Researcher: The target is a ubiquitin-like domain-containing protein from Lachnospiraceae. The site is a strand beside a helix, where acidic side chains lie among nonpolar ones. How does a nanobody cover such a mixed surface?

The target sequence is MENIIVTVTDEAGHFSYDIEVSTKLEMNKLLNDIVEALNGYNPELFLNALRYEVVCIRTNRIIGSGDTLEDAGIWNGDILVLKRKESTYE

The starting nanobody is EVQLQASGGGLVQAGGSLRLSCAASRSNISDYIMGWYRQAPGKQRELVASILDNDAKMYPDSVKGRFAISRDNAENTVYLQMNSLKPEDTAVYYCNTIDRLGRHFWGQGTQVTVSS

Backbone model:
Amino acid sequence: MENIIVTVTDEAGHFSYDIEVSTKLEMNKLLNDIVEALNGYNPELFLNALRYEVVCIRTNRIIGSGDTLEDAGIWNGDILVLKRKESTYE
Amino acid sequence: EVQLQASGGGLVQAGGSLRLSCAASRSNISDYIMGWYRQAPGKQRELVASILDNDAKMYPDSVKGRFAISRDNAENTVYLQMNSLKPEDTAVYYCNTIDRLGRHFWGQGTQVTVSS
């Protein structure tokens, strides 16, 4: 099991947490658990995992929900930003 | 119905270490998000460590590199190793669990006091 430490923050910079996590964990599972913990810690946030995408600052790419951190090439020390999805309409 | 019992608090000099324990009963902790929170007098309770049901571990910047949460599923116990303690770490520390509905269940607090 290979663990890395990443920083997870919101786009506005209201929170920042270090996350020690296996690189084999899928992003959807990690995001769901982070959101659940944050909602419990600060219920005024009322985060919904389905409304967020996760962007790695170093790569400037969205991590796919079914990807592992290893699949997405995430390194120890990376900063992952929870960015609210915007509606797109065409 | 999970029941949580926290222990291990005490008085320690700055730079010292303490290890807190949170023994759970009536539920297996492997299925739950477990956490440690602290509350100093006059301040809001804050998360200091969480271990997720996938074993990811979550820490705020205030304890970065100093605290480590772990879980022993065989002993049904969660630990918080606190190193390089500072006077600002002085607080009552609480363990908790979060169920699948997002409900918190709390243990009793244990006092940690760090003298300069």
């Amino acid at each position: 099991m290979e663990n890395i430490i990443v920083t997870v923050t919101d786009e506005a910079g209201h929170f920042s947490y270090d996350i020690e996590v296996s690189t084999k964990l899928e992003m959807n599972k990690l995001l769901n658990d982070i959101v659940e913990a944050l909602n419990g810690y600060n219920p005024e946030l009322f985060l919904n995992a389905l409304r967020y995408e996760v962007v790695c600052i170093r790569t400037n790419r969205i991590i796919g929900s079914g990807d592992t951190l290893e699949d997405a090439g995430i390194w120890n020390g990376d900063i992952l930003v929870l960015k609210r999805k915007e509606s797109t309409y065409e | 119905e999970v029941q949580l019992q926290a222990s291990g608090g005490g008085l320690v000099q700055a730079g010292g270490s303490l290890r807190l324990s949170c023994a759970a009963s009536r539920s297996n902790i492997s299925d739950y998000i477990m956490g440690w929170y602290r509350q100093a007098p006059g301040k809001q309770r804050e998360l200091v460590a969480s271990i997720l049901d996938n074993d990811a571990k979550m820490y705020p910047d205030s304890v970065k590199g100093r605290f480590a949460i772990s879980r022993d599923n065989a002993e049904n116990t969660v630990y918080l190793q606190m190193n390089s303690l500072k006077p600002e770490d002085t607080a009552v520390y609480y363990c908790n669990t979060i169920d699948r509905l997002g409900r918190h269940f709390w243990g009793q607090g244990t006092q940690v006091t760090v003298s300069s």

Modeller: Every structure and binding outcome here comes from prediction, not experiment. Numbering runs sequentially along each chain, without an antibody scheme. Substitutions are always in the binder, and each mutant is compared with the running best, initially the starting nanobody.

Researcher: CDR2's Lys57 has a backbone hydrogen bond, side-chain packing and a salt bridge with target Glu20. What does lysine 57 to threonine do?

Modeller: It is predicted to impair binding. Only the backbone bond remains there, and a few contacts shift elsewhere. Threonine is probably too short to lie along Glu20.

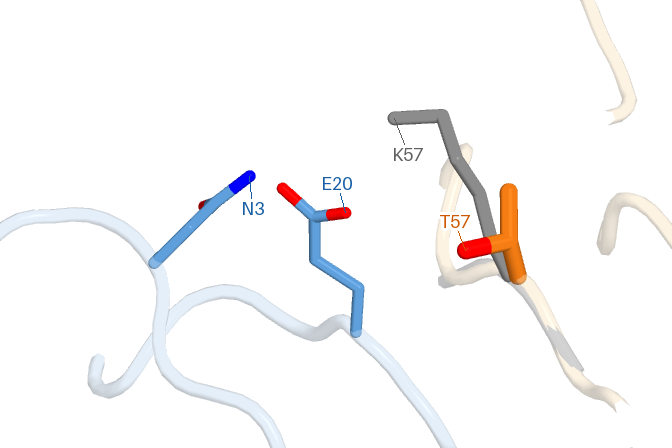
Lysine 57 to threonine near target Asn3 and Glu20, with the old side chain gray, the new one orange and target residues blue. These views use one predicted model apiece and draw its polar contacts as dashes; only those that persist from model to model count as bonds in the text.

Researcher: Tyr59, also in CDR2, makes a backbone hydrogen bond with target Asp18. What about tyrosine 59 to methionine?

Modeller: That is predicted to be neutral, so Tyr59 stays. The backbone bond survives, while gains and losses elsewhere, including the loss of binder Lys57's salt bridge, may cancel.

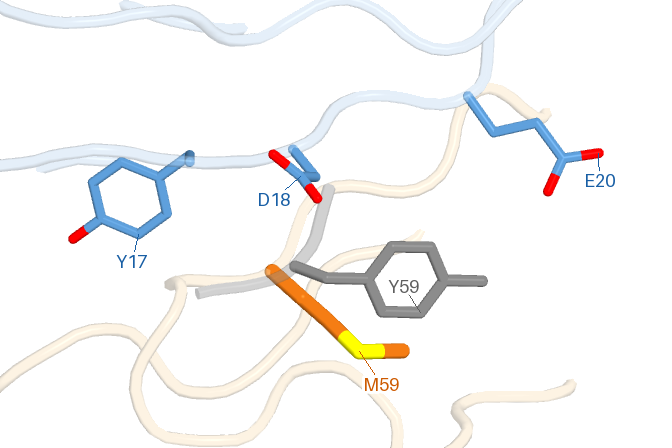
Tyrosine 59 to methionine beside target Tyr17, Asp18 and Glu20.

Researcher: And lysine 57 to leucine, replacing the charge paired with target Glu20?

Modeller: This is predicted to improve binding and becomes the running best. Leucine gives up the salt bridge but keeps the backbone bond and the packing. Nonpolar contact with Glu20's carbon chain seems to matter more than an exposed ion pair.

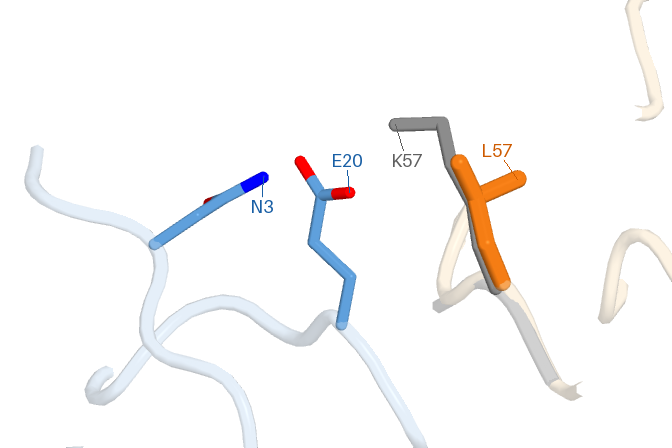
Lysine 57 to leucine near target Asn3 and Glu20.

Researcher: With Leu57 resting against target Glu20, what follows from leucine 57 to glycine?

Modeller: The substitution is predicted to be deleterious. The backbone bond persists, but the packing on Glu20 disappears, and glycine's flexibility may also loosen the strand pairing.

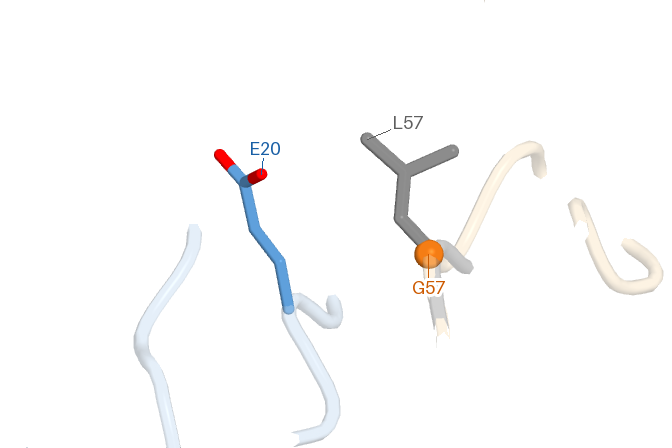
Leucine 57 to glycine opposite target Glu20.

Researcher: CDR2's Met58 sits among target Tyr17, Ile19, Ile34 and Leu38. How does methionine 58 to asparagine fare?

Modeller: It is predicted to impair binding severely, and no reliable complex emerges. A short polar amide presumably cannot fill this hydrophobic patch between strand and helix, or recover the hydrogen bonds it loses to water.

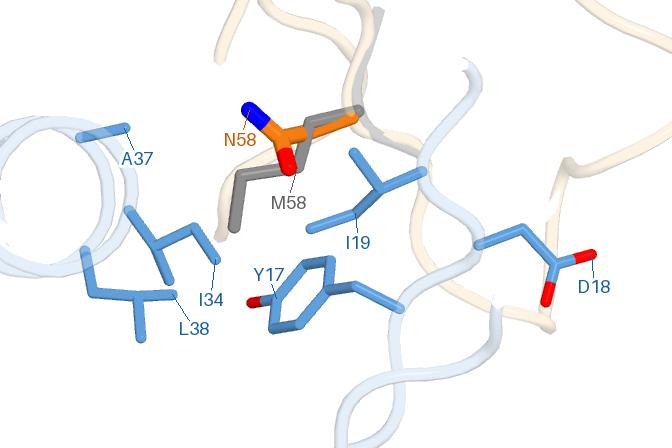
Methionine 58 to asparagine, overlaid on the earlier pose, with target Tyr17, Ile19, Ile34 and Leu38.

Researcher: In CDR3, Gly102 only grazes target Glu36. What about glycine 102 to serine?

Modeller: Binding is predicted to be essentially unchanged, so glycine stays. Serine hydrogen-bonds to Glu36, but at the rim that probably just replaces a bond to water.

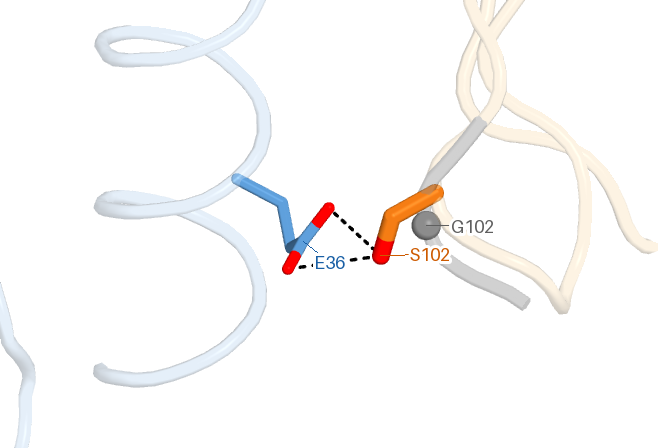
Glycine 102 to serine beside target Glu36.

Researcher: Asn96, at the base of CDR3, has no consistent contact with the target. What does asparagine 96 to histidine do?

Modeller: The mutant is predicted to impair binding. Histidine just brushes target Gly40, which does not explain the loss. The ring might disturb the loop's own support.

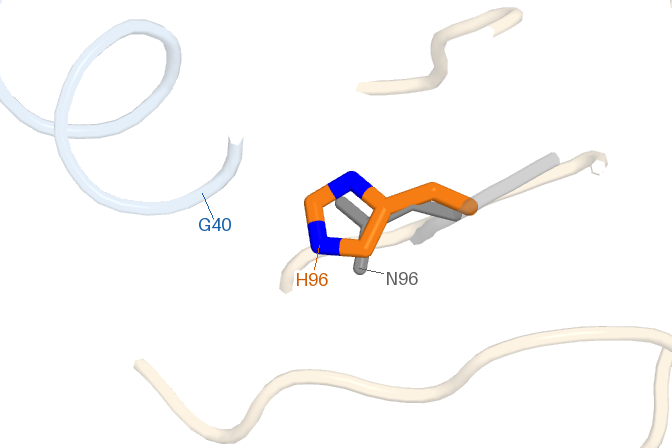
Asparagine 96 to histidine near target Gly40.

Researcher: CDR2's Ala56 nestles against target Val21. What happens with alanine 56 to tyrosine?

Modeller: That is predicted to be strongly deleterious, leaving no dependable binding pose. The likely cause is crowding, with a large ring in a space that suits a methyl group.

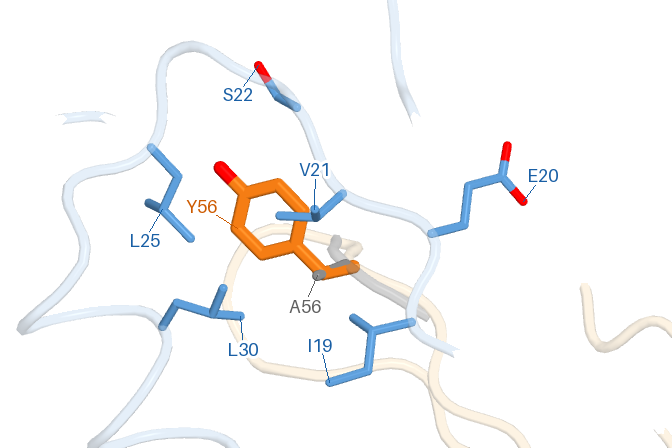
Alanine 56 to tyrosine with target Ile19, Val21, Leu25 and Leu30.

Researcher: Leu52 in CDR2 leans on Asp33 of the target helix. And leucine 52 to glutamine?

Modeller: It is predicted to impair binding greatly, and the nanobody cannot be placed with confidence. Although Asp33 is charged, the helix also carries Leu30, Ile34 and Ala37, so these surroundings probably suit a nonpolar side chain.

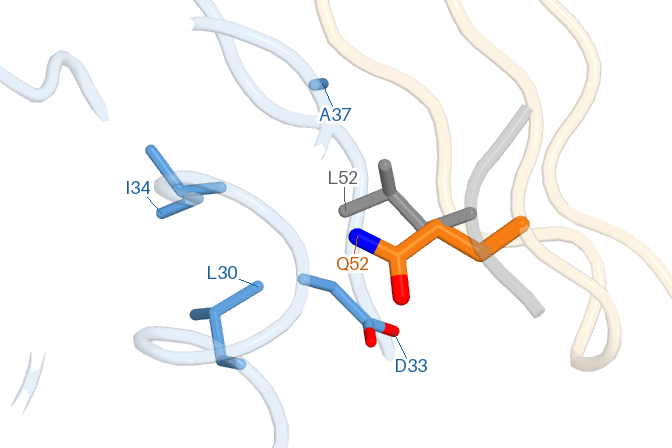
Leucine 52 to glutamine, overlaid on the earlier pose, with target Leu30, Asp33, Ile34 and Ala37.

Researcher: Returning to Gly102 and its faint contact with target Glu36, what about glycine 102 to asparagine?

Modeller: This is predicted to be neutral and is not kept. Asparagine lies against Glu36, and binder His104 gains a hydrogen bond to the same residue. As with serine, these exposed contacts appear to add little.

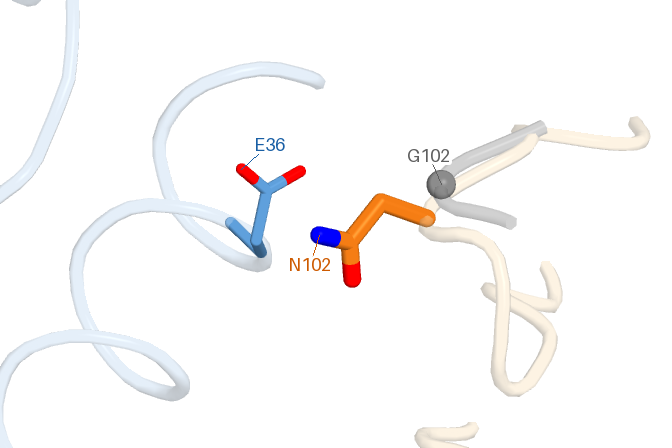
Glycine 102 to asparagine beside target Glu36.

Researcher: Tyr59 pairs its backbone with target Asp18. How does tyrosine 59 to asparagine compare?

Modeller: It is predicted to be deleterious. The backbone bond is intact, so the contacts give no clear reason. Since methionine is tolerated, the position may need a larger, less polar side chain.

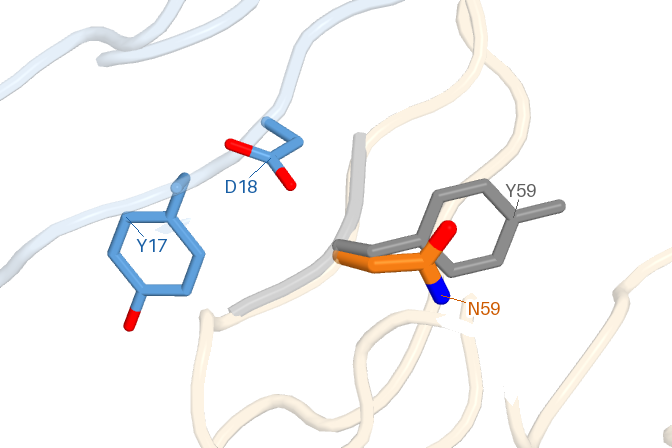
Tyrosine 59 to asparagine beside target Tyr17 and Asp18.

Researcher: And tyrosine 59 to tryptophan, at that same backbone contact?

Modeller: Tryptophan is predicted to improve binding, and it joins Leu57 in the running best. It keeps the backbone bond and adds packing against target Ile5, Asp18 and Glu20. The broad indole probably covers surface that the smaller residues leave exposed.

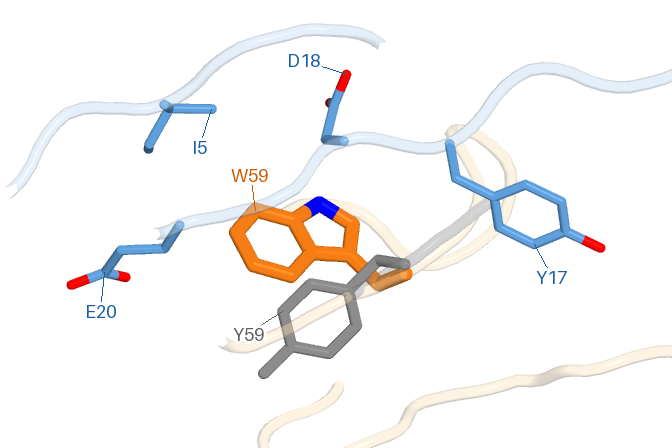
Tyrosine 59 to tryptophan with target Ile5, Tyr17, Asp18 and Glu20.

Researcher: The binder's Ile33, in CDR1, now touches the target's Asp33. What does isoleucine 33 to histidine do?

Modeller: It is predicted to make little difference, so isoleucine stays. Histidine hydrogen-bonds to target Asp33 and Glu36, while binder Asn54 loses contact with target Leu25. The new bonds may only offset lost packing and the cost of displacing water.

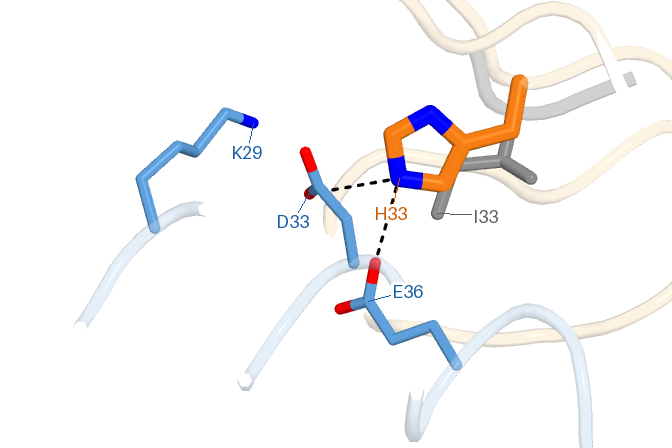
Isoleucine 33 to histidine near target Lys29, Asp33 and Glu36.

Researcher: Leu57 still supplies packing and a backbone bond to target Glu20. What about leucine 57 to phenylalanine?

Modeller: Phenylalanine is predicted to impair binding. Both contacts remain, so they do not account for the result. Perhaps a rigid, flat ring fits less well than leucine's aliphatic branch.

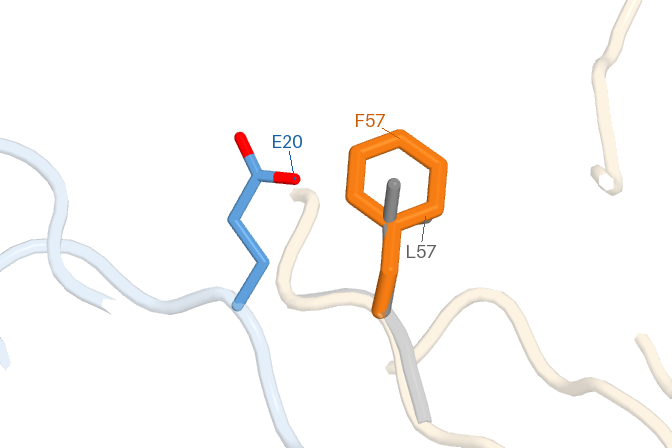
Leucine 57 to phenylalanine opposite target Glu20.

Researcher: And leucine 57 to aspartate, facing the same glutamate?

Modeller: That is predicted to be highly deleterious, with no trustworthy pose. Aspartate removes the nonpolar surface and brings a negative charge near target Glu20, so repulsion probably disrupts the strand pairing.

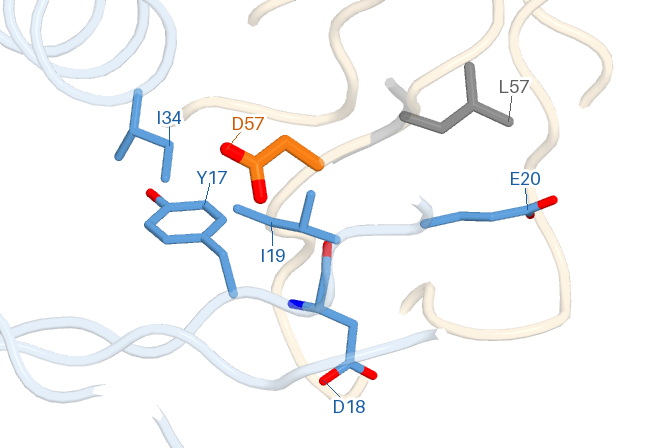
Leucine 57 to aspartate, overlaid on the earlier pose, with target Asp18, Ile19 and Glu20.

Researcher: CDR2's Asp53 lies against target Asp33, with the two carboxylates close together. How does aspartate 53 to methionine fare?

Modeller: It is predicted to be beneficial and is carried forward. Methionine keeps the packing on Asp33, and its backbone hydrogen-bonds to that residue. Relief of charge repulsion is a likely reason, though one mutant cannot separate it from methionine's own fit.

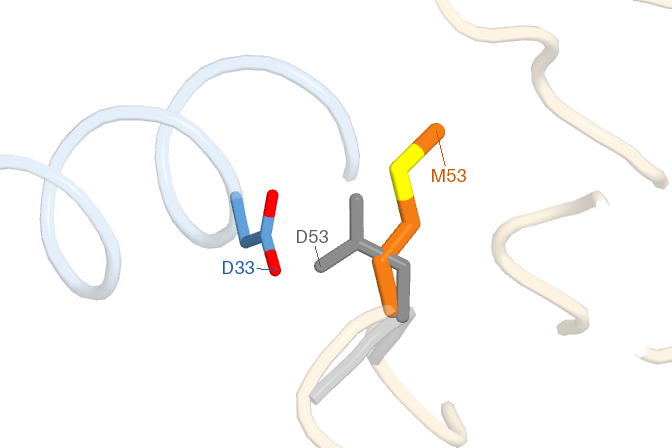
Aspartate 53 to methionine beside target Asp33.

Researcher: Which design comes out best overall?

Modeller: The one combining lysine 57 to leucine, tyrosine 59 to tryptophan and aspartate 53 to methionine. It is predicted to improve binding greatly over the start, and its interface is modelled with confidence.

Its sequence is EVQLQASGGGLVQAGGSLRLSCAASRSNISDYIMGWYRQAPGKQRELVASILMNDALMWPDSVKGRFAISRDNAENTVYLQMNSLKPEDTAVYYCNTIDRLGRHFWGQGTQVTVSS

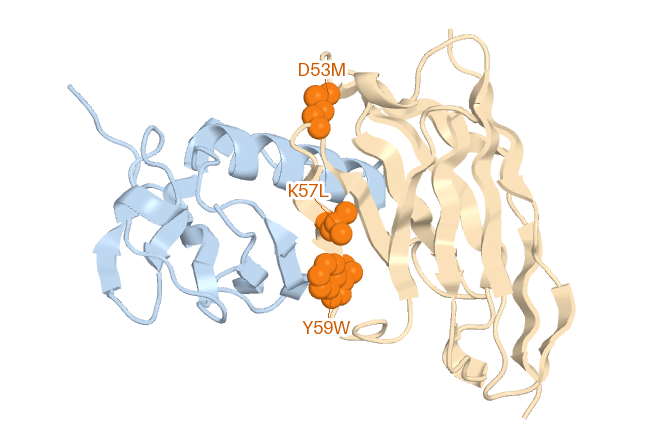
The final complex, with the target pale blue, the binder pale orange and the side chains that differ from the start as orange spheres.

Researcher: What does this target want from a binder?

Modeller: The predictions favor an interface centered on CDR2, with the backbones of binder residues 57 and 59 paired to target Glu20 and Asp18. Position 57 does best with aliphatic leucine, and position 59 with tryptophan's broad ring. Binder Met58 supplies a long nonpolar side chain between the target's strand and helix, while Ala56 stays small against target Val21. Facing target Asp33, the predictions favor uncharged, nonpolar residues such as the binder's Leu52 and Met53.

They disfavor acidic residues at binder positions 53 and 57, polar amides at 52, 58 and 59, a bulky ring at 56, and histidine at 96. At 57, glycine, threonine and phenylalanine all fall short. Extra hydrogen bonds to the target's acidic helix residues from binder positions 33 and 102 bring no predicted gain.